Reading the interface of a minibinder for a RelE/ParE family toxin

The starting design is a 66-residue minibinder with two helices, and modelling finds no reliable way to seat it on its target, a bacterial RelE/ParE family toxin from a type II toxin-antitoxin system. All structures and binding changes here are computed, and none has been confirmed by measurement.

Target sequence: MYQVNFTSNAESDLSRLDPPVAQQVLRKLKWLAENIDAIKPEPLTGQWQGVFKLRVGDYRVLYTYDRTQNKIVVHFVRHRREVYKSK

Starting design: SGMMSPEQMETFRRSIRIIRRTARNSGLSGRAADRLRERGMARLVAAYAALLDEAERRAAEEAAQQ

Modelled complex:
Amino acid sequence: MYQVNFTSNAESDLSRLDPPVAQQVLRKLKWLAENIDAIKPEPLTGQWQGVFKLRVGDYRVLYTYDRTQNKIVVHFVRHRREVYKSK
Amino acid sequence: SGMMSPEQMETFRRSIRIIRRTARNSGLSGRAADRLRERGMARLVAAYAALLDEAERRAAEEAAQQ
């Protein structure tokens, strides 16, 4: 089972989510940590090259992972419409 | 059933803010402060994932006994 770490930006994003969304994100992150070796992570492109997305309703968890260390790093949690905005 | 309460979620949010403040106020170097924050977050998330897991298990047991 992978350990899940968060950047400072991801922590801030989590703290701002409405409670039902935050709970869904936590459930899906648990699922990801348990299943990431059995799935094909879905890559992002452009400014997010090398980063992967996990879909949670209308939100996206933007993450990287390291199979050698069994570690997932969450970088952001953003609404799908905000993933590619420059701001 | 299987859901954290609004109070548990508010505690989760406050815990995030406390972890961030503790690391910022630690007096550690930037890298060491980041590691402290990351470890605190990992423990918090593991604790809350365990709470969700237990809530789901109890809900499944109740449904099976109905």

Q: Would you expect M4L to destabilise the binder–target complex?

A: No, the complex is predicted to be far more stable, and this variant becomes the current lead. The binder now takes a defined position, with the backbone of Leu4, in its opening loop, hydrogen bonded to target Gln23. Methionine has the same backbone, so this bond alone does not explain leucine's advantage.

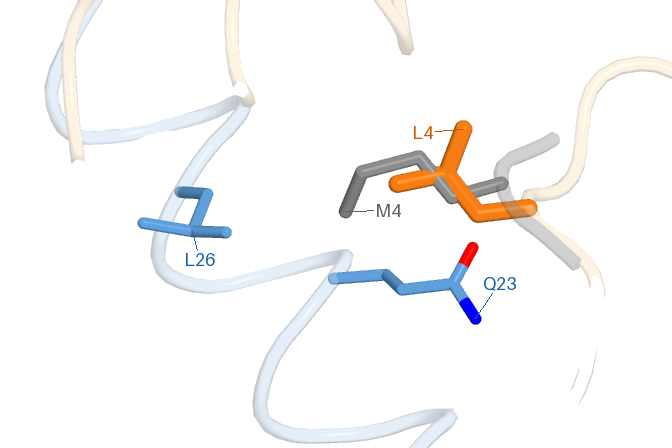
M4L beside target Gln23 and Leu26, with the old side chain grey, the new one orange and target residues blue. Each close-up shows one of several predicted models, with close polar atoms joined by dashes; the text counts only contacts that most of the models share.

Q: Tell me plainly, does M9L help or harm binding?

A: It is predicted to harm it greatly, so Met9 stays. From the binder's first helix, methionine lies against target Pro19, Ala22 and Gln23. Leucine misses Ala22, and the second helix loses contacts with target Leu26 and Lys30, despite new hydrogen bonds elsewhere. A long, flexible side chain probably fits this patch better than a branched one.

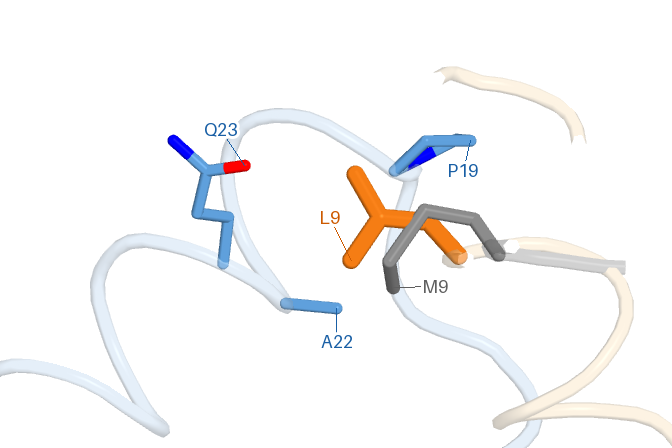
M9L with target Pro19, Ala22 and Gln23.

Q: After M3D, does binding to the target go down?

A: No, predicted binding goes up, and M3D joins the current lead. Met3 in the binder's loop only grazes target Gln23, whereas aspartate rests against it and forms a salt bridge with target Arg27. Binder Arg13 and Arg17 also gain hydrogen bonds to the target backbone. A polar residue plausibly suits these polar neighbours better than methionine.

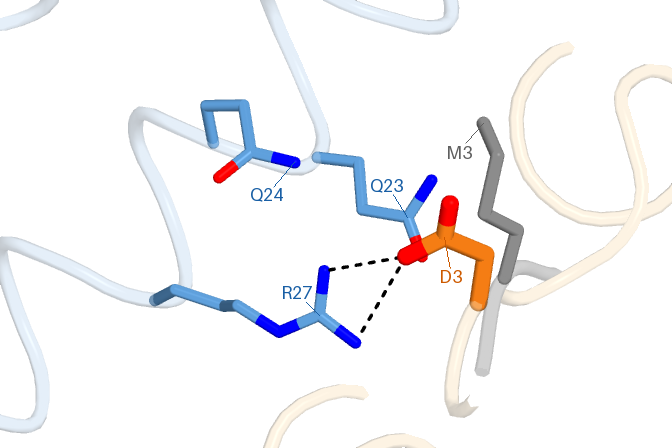
M3D with target Gln23, Gln24 and Arg27.

Q: Would E10V together with A49F help or hurt the interaction?

A: They are predicted to help, and both are carried forward. In the binder's second helix, Ala49 hardly reaches target Lys30, while phenylalanine meets target Met1, Val4, Leu26, Leu29 and Lys30. Binder position 10, in the first helix, skims target Pro19 either way. Covering a largely hydrophobic patch could explain the gain, but neither substitution can be credited alone.

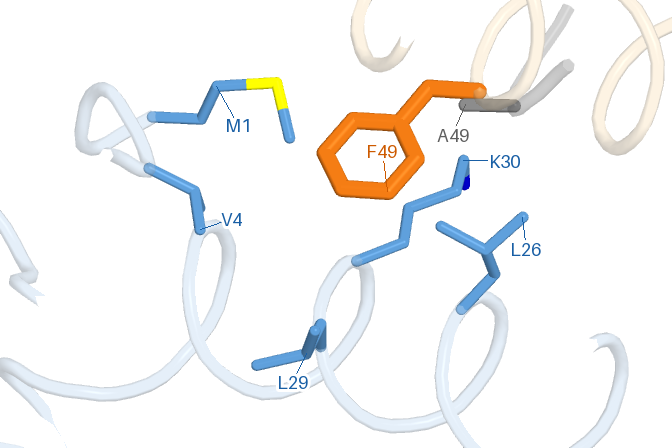
A49F with target Met1, Val4, Leu26, Leu29 and Lys30.

Q: Could E56A weaken the interaction?

A: Unlikely; predicted binding stays similar, and the current lead stands. Alanine removes a salt bridge between the binder's second helix and target Arg27. That pair seems to add little, as is common when water competes for both charges.

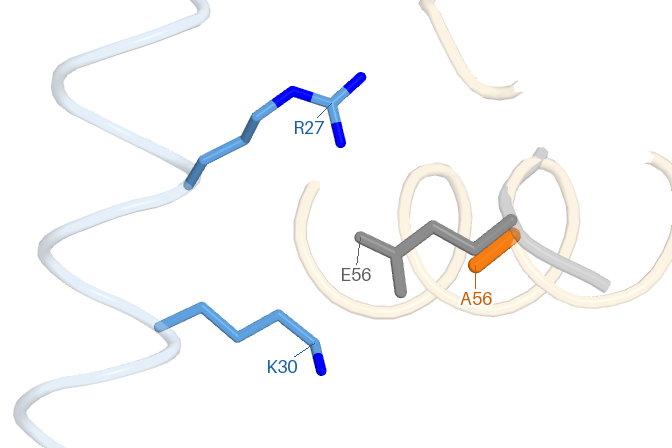
E56A with target Arg27 and Lys30.

Q: Rate R20Y: helps, hurts, or neutral?

A: It hurts badly in the prediction and is dropped. Arg20, in the binder's first helix, hydrogen bonds to target Ser8, lies along Glu11 and Ser12, and forms a salt bridge with Glu11. Tyrosine hydrogen bonds to Glu11 and the Ser8 backbone but gives up the charge pair, the other Ser8 bond and the Ser12 contact. Arginine's charge and multiple hydrogen bond donors probably matter here.

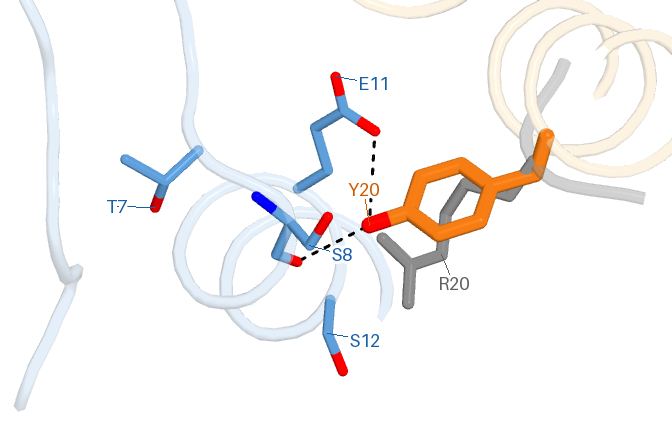
R20Y with target Thr7, Ser8, Glu11 and Ser12.

Q: Would you expect F49Y to destabilise the complex?

A: No, computed stability is about the same, and the binder keeps Phe49. Tyrosine retains target Met1 and Lys30 but loses Val4, Leu26 and Leu29. An unfavourable approach between binder Asp53 and target Glu34 also disappears. Either the changes offset each other or the wider hydrophobic contact is dispensable.

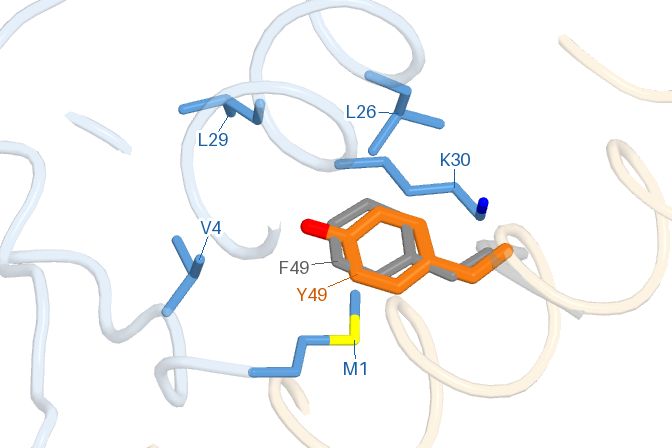
F49Y with target Met1, Val4, Leu26, Leu29 and Lys30.

Q: In plain terms, does L52H help or harm binding?

A: It harms predicted binding and is not kept. Leu52, in the binder's second helix, presses against target Leu26 and Arg27, while histidine holds only Arg27. The more polar ring is presumably a poorer partner for the target's leucine.

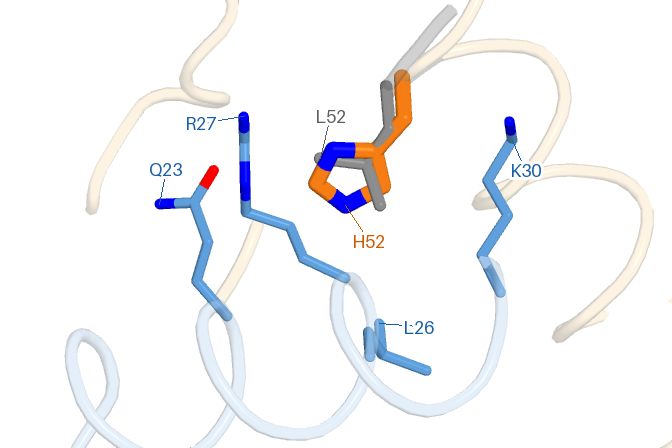
L52H with target Gln23, Leu26, Arg27 and Lys30.

Q: After L4Q and F12V together, does binding go down?

A: Yes, predicted binding falls sharply, and both are discarded. Binder Gln4 loses leucine's packing and backbone bond with target Gln23, and the loop also releases target Arg27. In the first helix, the smaller Val12 scarcely reaches target Leu26, which phenylalanine leans on. Either loss could be costly, and their shares cannot be separated.

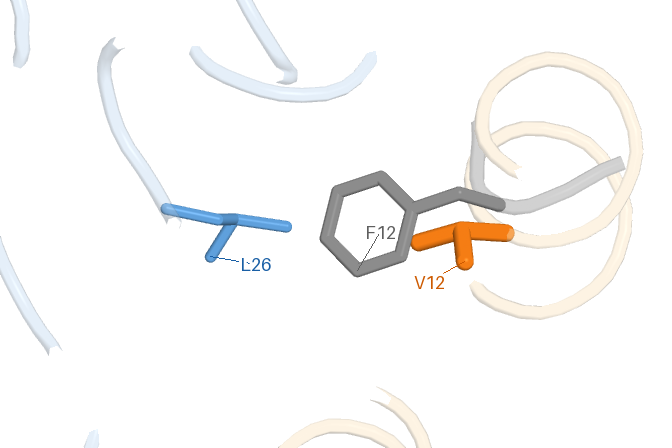
F12V with target Leu26.

Q: Would R13K help or hurt the interaction?

A: Neither, by the prediction, so Arg13 remains in the binder's first helix. Lysine keeps the contact with target Ser15 and the hydrogen bond to the Leu17 backbone, while its packing shifts from Pro19 to Leu17. Either long, positive side chain seems adequate.

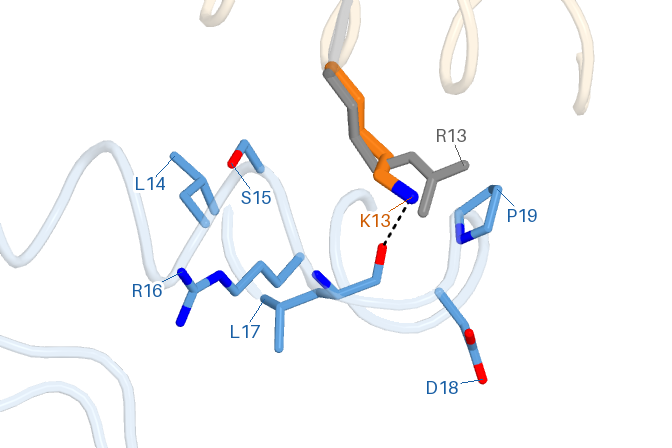
R13K with target residues Leu14 through Pro19.

Q: Could D53Q with E56D weaken the interaction?

A: Unlikely; modelled binding is similar, and neither second-helix substitution is adopted. Binder Gln53 trades aspartate's salt bridge with target Lys30 for a hydrogen bond and removes a negative charge near target Glu34, changes that may cancel. Binder Asp56 preserves the bridge to target Arg27.

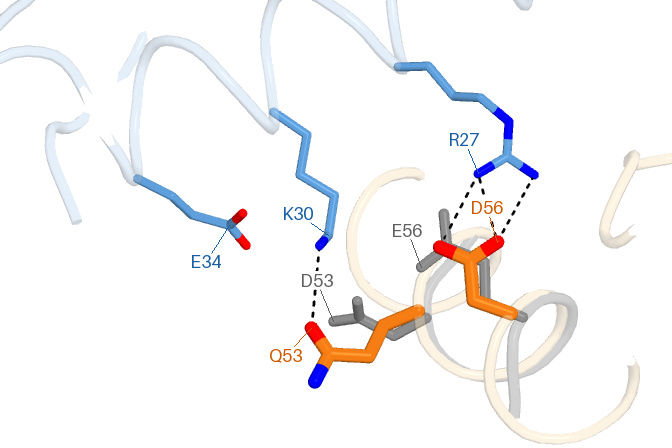
D53Q and E56D with target Arg27, Lys30 and Glu34.

Q: Rate P6N: helps, hurts, or neutral?

A: Neutral, as computed, so the current lead holds. Pro6, early in the binder's first helix, just brushes target Pro19. Asparagine makes fuller contact, apparently without adding much.

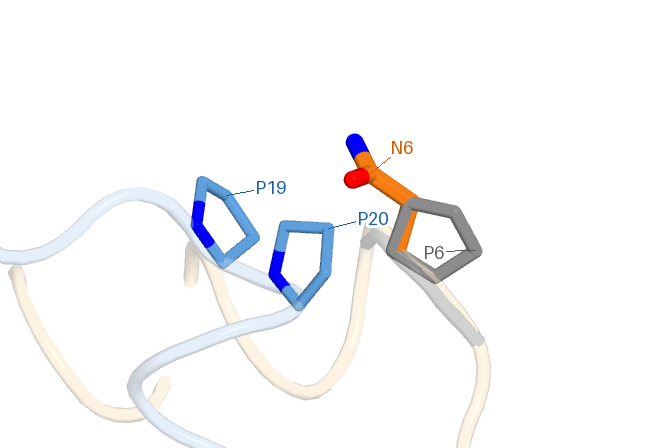
P6N with target Pro19 and Pro20.

Q: Would you expect D3N plus P6M to destabilise the complex?

A: No, predicted stability is about level, and neither is retained. Binder Asn3 replaces the salt bridge to target Arg27 with a hydrogen bond and rests on Gln23. Binder Met6 extends proline's faint contact across target Pro19 and Pro20. Position 3 may not need a charge, though the substitutions could mask each other.

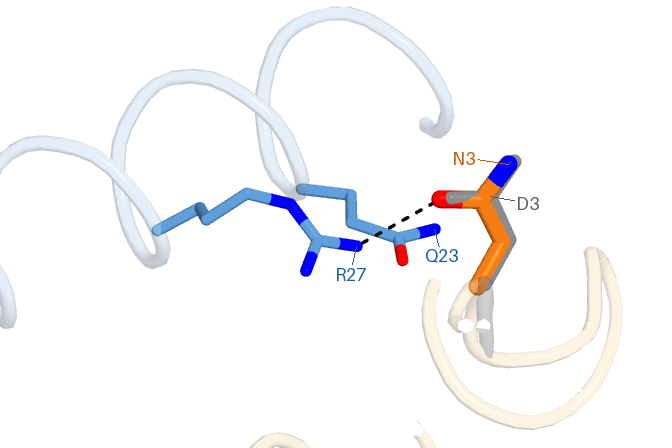
D3N with target Gln23 and Arg27.

Q: Tell me plainly, does E56D alone help or harm binding?

A: Neither, according to the prediction, and binder Glu56 stays. The shorter aspartate still pairs with target Arg27. Like the alanine variant, this suggests a tolerant position.

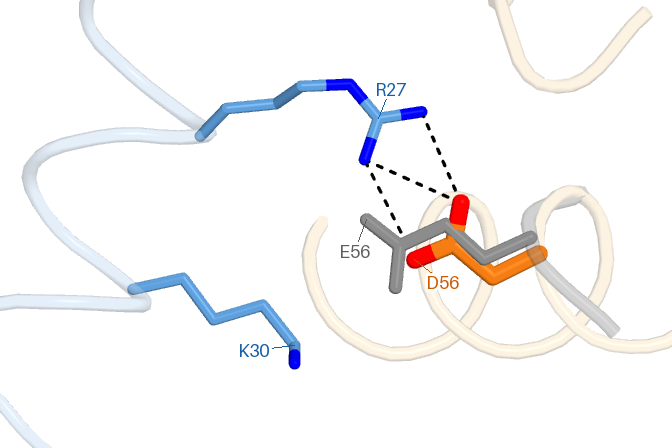
E56D with target Arg27 and Lys30.

Q: After D3H, does binding go down?

A: No, predicted binding stays level, and the binder keeps Asp3. Histidine loses the salt bridge and only skims target Gln23 and Arg27. The earlier gain over methionine may therefore owe more to polarity than to that bridge.

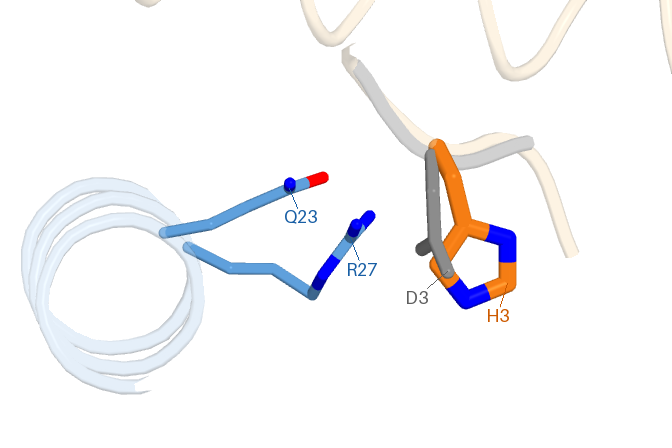
D3H with target Gln23 and Arg27.

Q: Would A42Q help or hurt the interaction?

A: Neither is predicted, so it is set aside. Ala42, in the binder's second helix, has a marginal contact with target Gln3, while glutamine hydrogen bonds to target Asn5. The new bond may merely replace one made with water.

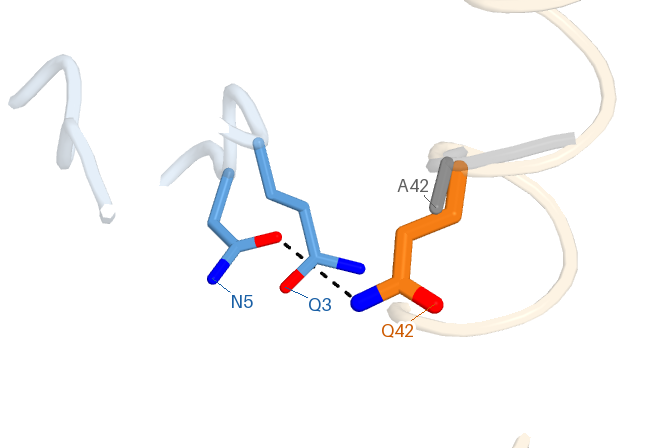
A42Q with target Gln3 and Asn5.

Q: Could V45A weaken the interaction?

A: Unlikely; binding is expected to stay similar, and Val45 remains in the binder's second helix. Both side chains sit against target Phe6, so valine's extra bulk seems unnecessary. Binder Arg20 loses its contact with target Ser12 at no evident cost.

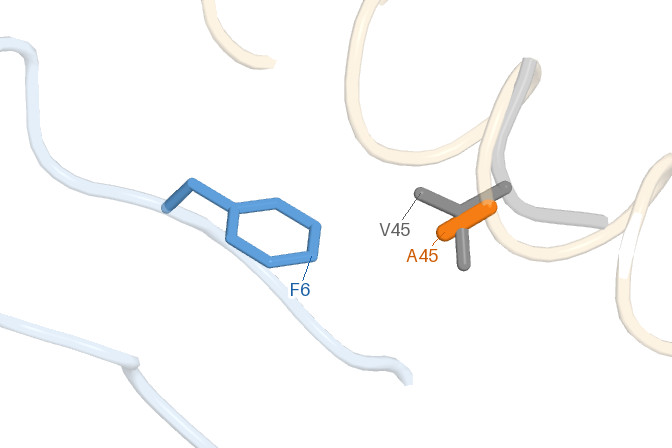
V45A with target Phe6.

The best design overall carries M3D, M4L, E10V and A49F. It has a well-defined modelled interface and is predicted to bind far better than the start.

Final design: SGDLSPEQMVTFRRSIRIIRRTARNSGLSGRAADRLRERGMARLVAAYFALLDEAERRAAEEAAQQ

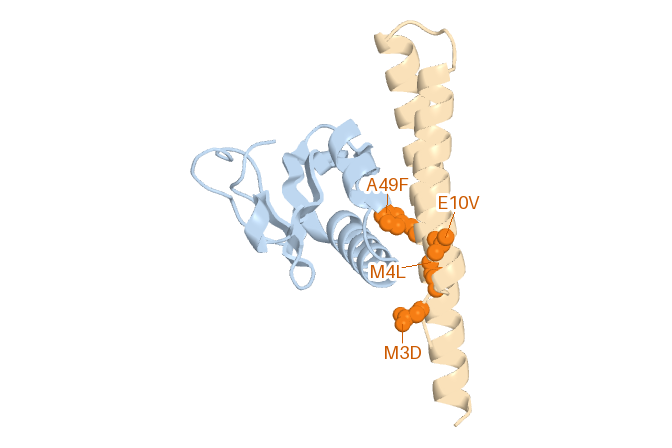
The final complex, with the target pale blue, the binder pale orange and side chains that differ from the start as orange spheres.

For this target, the predictions favour hydrophobic side chains along its helix from Pro19 to Lys30. In the binder, that means leucine at position 4 beside target Gln23, flexible methionine at 9 reaching target Ala22, and leucine at 52 against target Leu26. Aromatic rings at binder positions 12 and 49 also look useful, although that evidence comes from paired substitutions. Around target Ser8 and Glu11, the predictions strongly favour arginine at binder position 20 over tyrosine.

They also prefer a polar residue at binder position 3, accept arginine or lysine at 13, and tolerate the changes tried at 6, 42, 45, 53 and 56, so an extra hydrogen bond or salt bridge need not improve a design. What they advise against in the binder is methionine at 3 or 4, leucine at 9, tyrosine at 20, histidine at 52, and making position 4 polar while shrinking position 12.